# Nanobody design against a DUF4402 domain-containing protein

A loop serine, hydrogen-bonded by both CDR1 and CDR2 of the starting nanobody, marked the site on this target, a DUF4402 domain-containing protein from Vibrionales. All structures here were modeled, so every effect on binding is a prediction and not a measurement.

Target sequence: MNTFVKITALSALTFSSMNAFAASDTFDATLEVKQAITMTRTSNLDFGIITSDRTTDVVIAQGEAGAATFTIDGGAGEVVDVAIAGTNLVNGANNVAATFDFSPTLTLTGGTAELKIGGTAEVSTATLVAGTYSASVPVDVTYQ

Starting nanobody: EVQLVESGGGLVQAGGSLRLSCVASGITVEFYTLAWYRQPPGNERDWVATINDETINYADSVKGRFTVSRDNAKNTLYLQMNSLEPEDTATYYCWDAANDIWGQGTLVTVSS

A model of the two together, with the target as the first chain:
Amino acid sequence: MNTFVKITALSALTFSSMNAFAASDTFDATLEVKQAITMTRTSNLDFGIITSDRTTDVVIAQGEAGAATFTIDGGAGEVVDVAIAGTNLVNGANNVAATFDFSPTLTLTGGTAELKIGGTAEVSTATLVAGTYSASVPVDVTYQ
Amino acid sequence: EVQLVESGGGLVQAGGSLRLSCVASGITVEFYTLAWYRQPPGNERDWVATINDETINYADSVKGRFTVSRDNAKNTLYLQMNSLEPEDTATYYCWDAANDIWGQGTLVTVSS
Repeated sequence: MNTFVKITALSALTFSSMNAFAASDTFDATLEVKQAITMTRTSNLDFGIITSDRTTDVVIAQGEAGAATFTIDGGAGEVVDVAIAGTNLVNGANNVAATFDFSPTLTLTGGTAELKIGGTAEVSTATLVAGTYSASVPVDVTYQ
Repeated sequence: EVQLVESGGGLVQAGGSLRLSCVASGITVEFYTLAWYRQPPGNERDWVATINDETINYADSVKGRFTVSRDNAKNTLYLQMNSLEPEDTATYYCWDAANDIWGQGTLVTVSS
């Protein structure tokens, strides 16, 4: 027991009558749990119809009818990061590169936000063959 | 890091069947556009089939004989090859359209 007496040079804080050769203290343990992020796709990205002689890129703005849209649900007031990588739109052996235009962050006001995804189909550098060019494009959304 | 690993190749008699597997890591086969290509000996790589979401497209030369499928729980893309012909002899590759990544390939030899 280590007792700090006010009267002596060996003053000590008084503890219960526990063993003088023991010391104890505490640490805090915490776990933060956030509302799971869910995503609902409400529309796909549609670059529309072109002819094989087109030479300029096709651009869809985030606010255009052809933009992809998702509803993102999660923790109210939380901020999320959005990541979408470019891809190749595929028609058999033929490809058109695509890049996407989106807000890199969203605030889930009231626990929700809309994600709008525009993009560019890089037709100007492609050999076009008739048919449908398509790809599945992953969208990653994570809390900051 | 994205990796694609093909397997299931081998020697088979004409008219036989094989199933190829492409096990993915670093991507999810459910959400990515994937394709099968093949390279016959001494020739260029030819497109075989593409899976994009729920849509599967096949080269004319394999339609009705080859079937693409996937097992999302195993993160694996399959190519079921039936009614094999000597012309199907090739190294088969899977390809990830988004990352432009190829597997190492698996050799299929169809003997007459």

Numbering is sequential along each chain and follows no antibody scheme. At the start, binder Thr33, Asn52 and Asp53 bonded to that serine, target Ser136, while binder Tyr32 rested on nearby Pro138. Binder Trp47 covered target Gly92 and Ala93, and CDR3 met the strand carrying target Asn88 and Val90.

Design 1. Trp95Ile replaced a CDR3 tryptophan that lay against target Val90. The design underperformed the starting nanobody in silico. No reliable pose emerged, which suggested that isoleucine could not stand in for the broad indole ring.

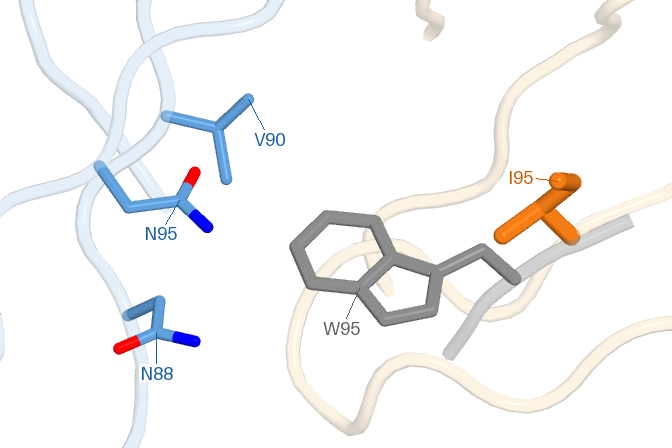
Trp95Ile, with the old side chain in gray, the new one in orange, and target Asn88, Val90 and Asn95 in blue. Here and below, any dashes link polar atoms that lie close in one sampled model; the text follows the consensus of the predictions, so the two can differ.

Design 2. Phe31Tyr + Ala97Glu changed a CDR1 residue that grazed target Ser136, Val137 and Pro138, and a CDR3 residue whose backbone bonded to target Asn88. In silico, the pair underperformed the start. Its placement was uncertain. A charged glutamate may have fitted poorly so close to the strand, but neither edit was tried alone.

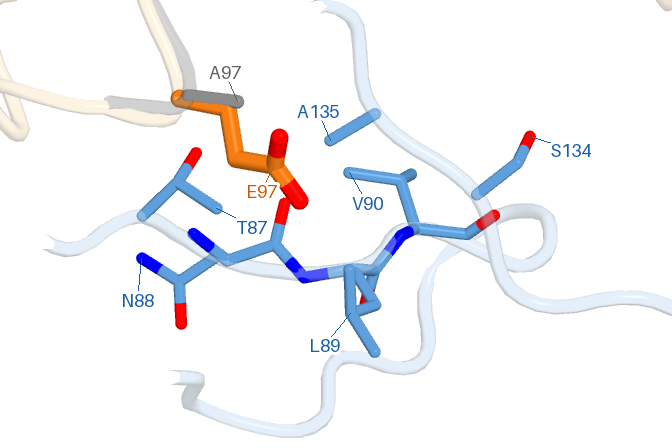
Ala97Glu laid onto the earlier design's pose, near target Thr87, Asn88 and Val90.

Design 3. Ala98Pro altered a CDR3 alanine in light contact with target Gly86 and Thr87. It underperformed in silico, leaving the start as the running best. The complex had no dependable pose, perhaps because proline constrained the backbone beside binder Ala97.

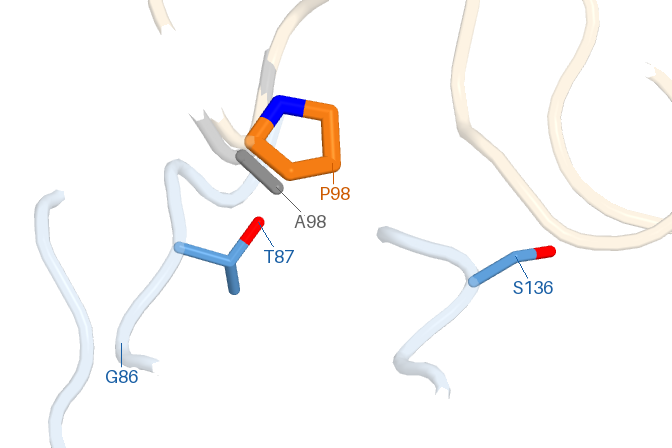
Ala98Pro with target Gly86, Thr87 and Ser136.

Design 4. Ala98Asn put an amide in place of the same alanine beside target Gly86 and Thr87. This design outperformed the start in silico and became the running best. Asn98 lay against target Thr87 and hydrogen-bonded to both that residue and the Ser136 backbone. The gain probably came from bridging the target's strand and loop.

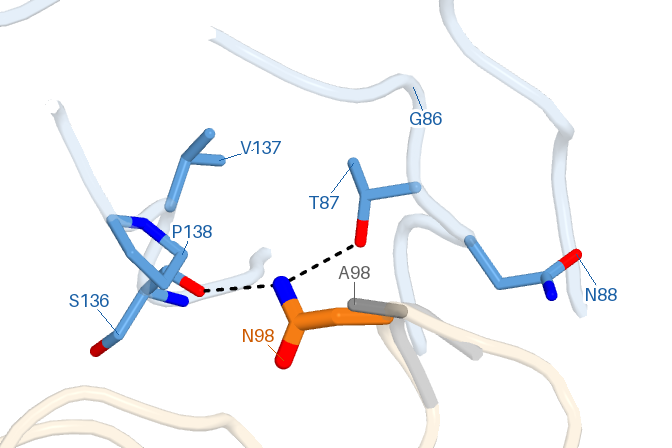
Ala98Asn with target Thr87, Ser136 and their neighbors.

Design 5. Asp53Gln changed a CDR2 residue whose backbone bonded to target Ser136. It outperformed the running best by a wide margin in silico and was carried forward. Gln53 kept the bond and added packing against Ser136, although binder Asn52 lost its hold on target Ser134, Ala135 and the Ser136 backbone. The closer packing, or removal of the negative charge, may have outweighed those losses.

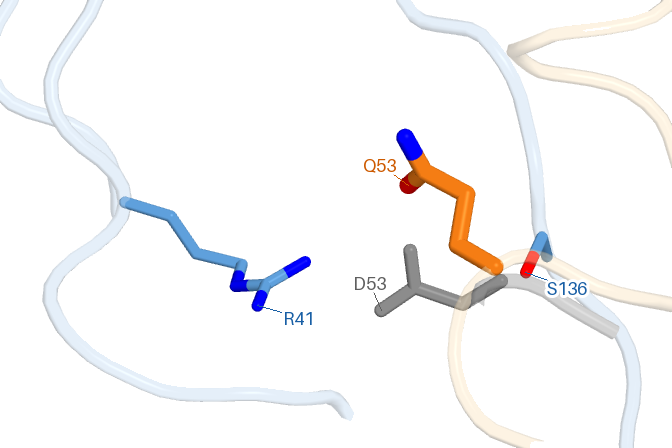
Asp53Gln with target Arg41 and Ser136.

Design 6. Thr33Ile replaced a CDR1 threonine that touched target Ala135 and bonded to the Ser136 backbone. The design heavily underperformed the running best in silico. It could not be placed with confidence, plausibly because isoleucine removed the bonding hydroxyl while adding bulk.

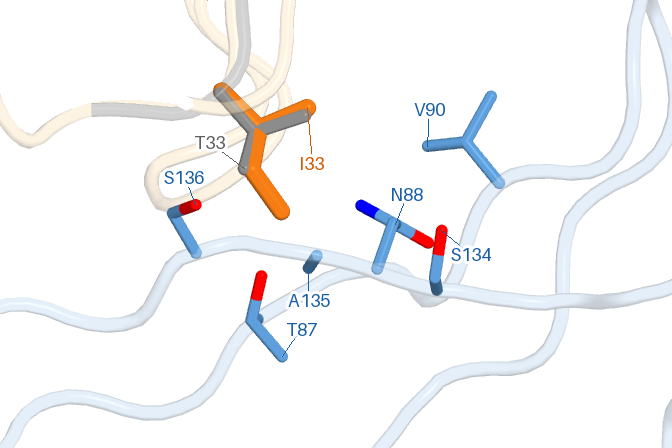
Thr33Ile laid onto the earlier design's pose, near target Val90, Ala135 and Ser136.

Design 7. Tyr32Gln + Asn57Asp changed the CDR1 tyrosine on target Pro138 and a CDR2 residue with no lasting target contact. Together they outperformed the running best in silico, and both were kept. Gln32 still met Pro138, and Asp57 stayed out of steady contact. Elsewhere, binder Thr50 gained packing against target Val90, as did binder Trp95 against target Asn95. The interface may have settled more closely, but neither edit could be credited alone.

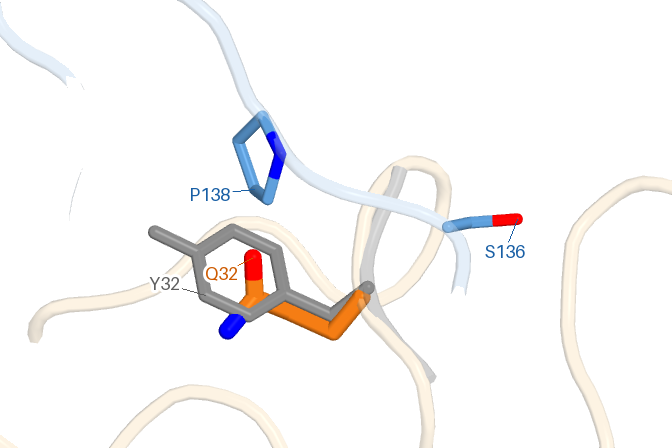
Tyr32Gln with target Ser136 and Pro138.

Design 8. Thr33Val exchanged the threonine on target Ala135 and Ser136 for a nonpolar residue of similar shape. In silico it underperformed the running best. Val33 touched both target residues but lacked the bond to the Ser136 backbone. Binder Asn52 and Gln53 gained bonds to Ser136, while binder Phe31 and Gln32 left target Pro138 and binder Thr50 left target Val90. The hydroxyl therefore seemed to help seat the wider interface.

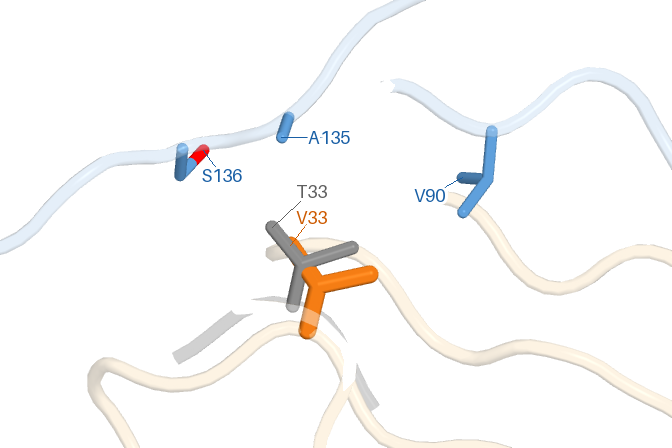
Thr33Val with target Val90, Ala135 and Ser136.

Design 9. Thr33Val + Thr55Asp again replaced the threonine bonded to target Ser136, along with a CDR2 residue lacking steady target contact. The combination underperformed the running best in silico. Val33 reached target Val90 as well as Ala135 and Ser136, but the same Pro138 and Val90 contacts were lost elsewhere. Asp55 found no steady partner and apparently could not offset the missing hydroxyl.

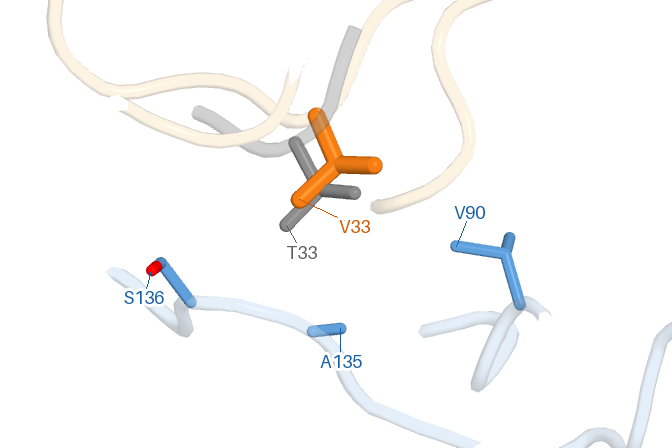
Thr33Val beside target Val90, Ala135 and Ser136.

Design 10. Phe31Arg + Thr33Val changed the phenylalanine, by then resting on target Pro138, and the threonine bonded to target Ser136. The design roughly matched the running best in silico and was not adopted. Arg31 kept the Pro138 contact and formed a salt bridge with target Asp140, while Val33 packed as in design 9. Binder Gln32 and Thr50 lost their packing, and the CDR2 bonds to Ser136 rearranged. Since Thr33Val alone had underperformed, arginine appeared to compensate, probably through the salt bridge.

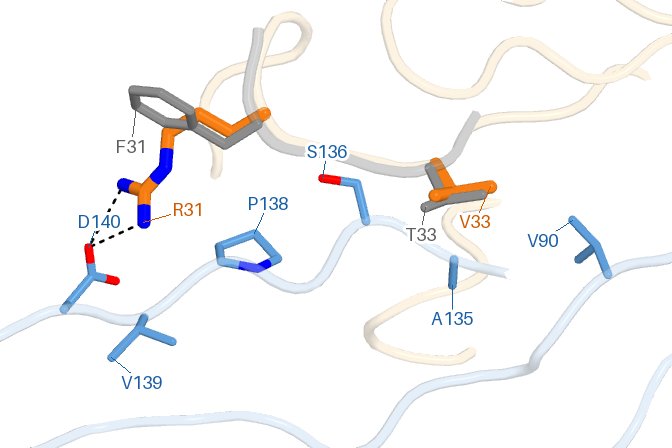
Phe31Arg + Thr33Val with target Val90, Ala135, Ser136, Pro138 and Asp140.

Design 11. Thr50Tyr enlarged a CDR2 side chain that sat against target Val90. It underperformed the running best in silico by a large margin. Tyr50 still touched Val90, so the contacts did not explain the drop, though the ring may have been too large for the space.

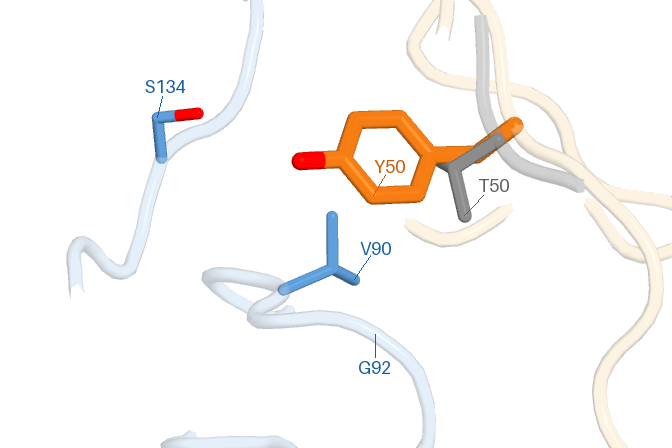
Thr50Tyr with target Val90, Gly92 and Ser134.

Design 12. Asn98Tyr replaced the asparagine linking target Thr87 to the Ser136 backbone. In silico, the design greatly underperformed the running best. No convincing pose was found, and a bulky ring was probably unable to reproduce the amide's bridge.

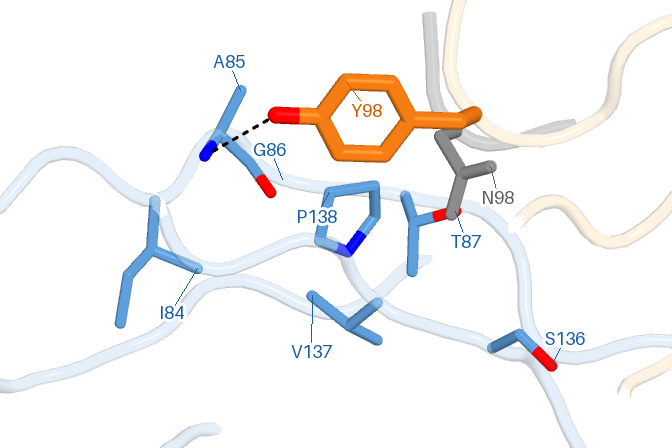
Asn98Tyr with target Gly86, Thr87, Ser136 and their neighbors.

Design 13. Gln53Pro changed the residue that lay against target Ser136 and bonded to it through the binder backbone. The edit strongly underperformed the running best in silico. Pro53 retained the packing but lost the bond, and binder Thr50 came away from target Val90. Proline's lack of a backbone NH was a likely cause.

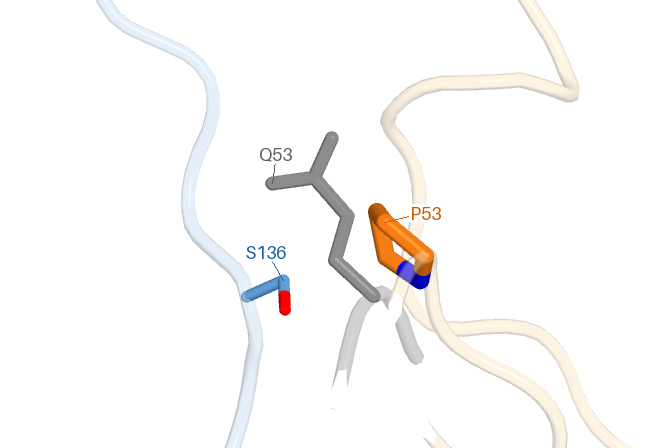
Gln53Pro with target Ser136.

Design 14. Thr33Pro revisited the threonine on target Ala135 and the Ser136 backbone. This design fell far short of the running best, underperforming it in silico. Pro33 kept only the Ala135 contact, while binder Gln53 lost target Ser136 and binder Phe31 lost target Pro138. Binder Thr50 and Asn52 gained bonds to the backbones of target Gly92 and Ser134, respectively, but these apparently could not replace the hold on Ser136.

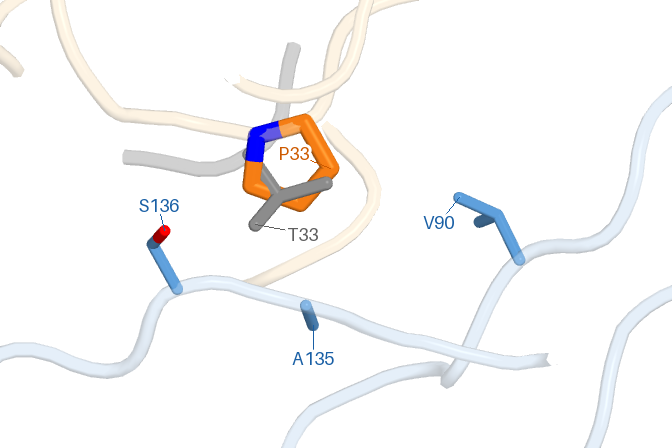
Thr33Pro with target Val90, Ala135 and Ser136.

Design 15. Asn98Ser put a smaller polar residue at the position bonded to target Thr87 and the Ser136 backbone. It sharply underperformed the running best in silico. Ser98 touched and bonded to Thr87 but made no bond to Ser136, suggesting that serine was too short to span the gap.

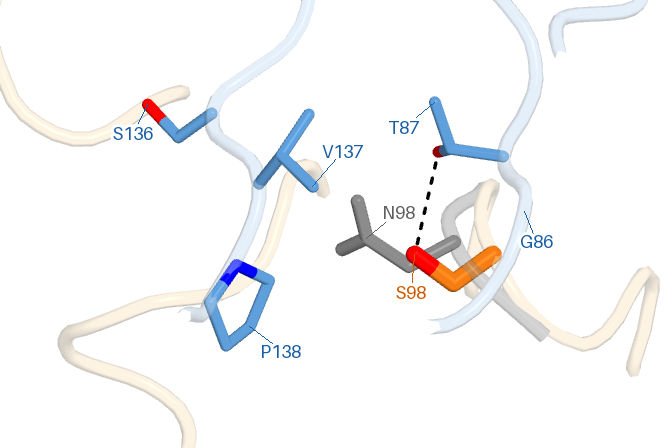
Asn98Ser with target Gly86, Thr87 and Ser136.

Design 16. Asn52Leu + Asn98Thr changed a CDR2 residue that by then only brushed target Ser134, Ala135 and Ser136, and the asparagine bonded to target Thr87 and Ser136. The pair greatly underperformed the running best in silico. Its pose was unreliable. Threonine may have lacked reach, as serine seemed to, but the leucine's share of the loss was unknown.

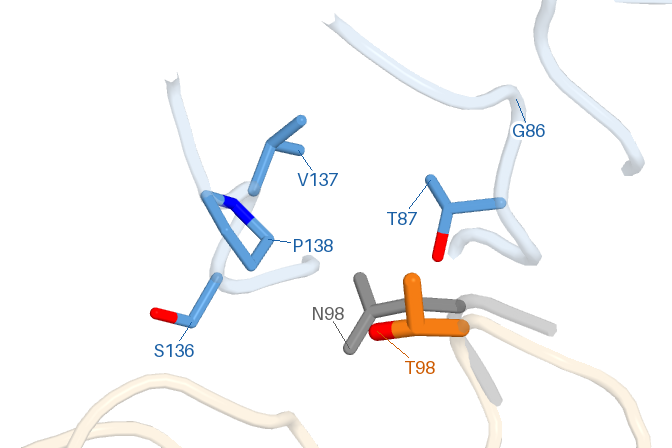
Asn98Thr with target Thr87, Ser136 and Pro138.

The overall best was design 7, carrying Tyr32Gln + Asp53Gln + Asn57Asp + Ala98Asn. It far outperformed the start in silico and had a confidently predicted interface.

Final nanobody: EVQLVESGGGLVQAGGSLRLSCVASGITVEFQTLAWYRQPPGNERDWVATINQETIDYADSVKGRFTVSRDNAKNTLYLQMNSLEPEDTATYYCWDANNDIWGQGTLVTVSS

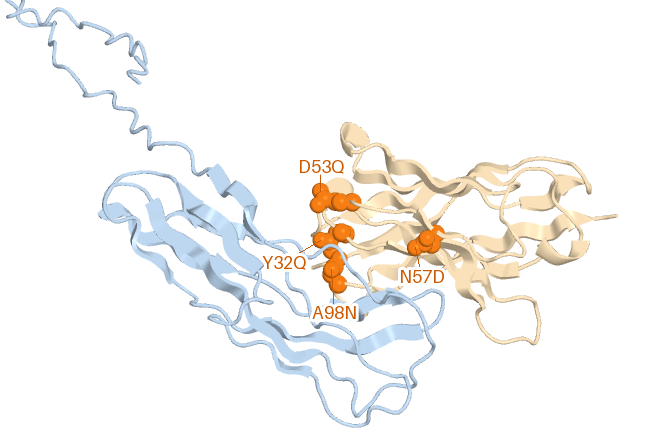
The final complex, with the target in pale blue, the binder in pale orange, and side chains that differ from the start as orange spheres.

The predictions favored a binder that surrounded target Ser136 with well-placed polar groups. That meant threonine at binder position 33, asparagine at 98 to bridge to target Thr87, and glutamine at 53 with its backbone free to bond.

Around that core, the favored design placed binder Trp95 on target Asn88, Val90 and Asn95, a small Thr50 on Val90, Trp47 on Gly92 and Ala93, and the Ala97 backbone against Asn88. Binder Phe31 and Gln32 covered target Pro138, with no ring needed at 32. Arginine at 31 offered a possible link to target Asp140, though it was never tried with Thr33 intact.

On the binder, the predictions disfavored proline at 33, 53 or 98, nonpolar replacements for Thr33, tyrosine at 50, isoleucine at 95, and shorter or much bulkier substitutes for Asn98.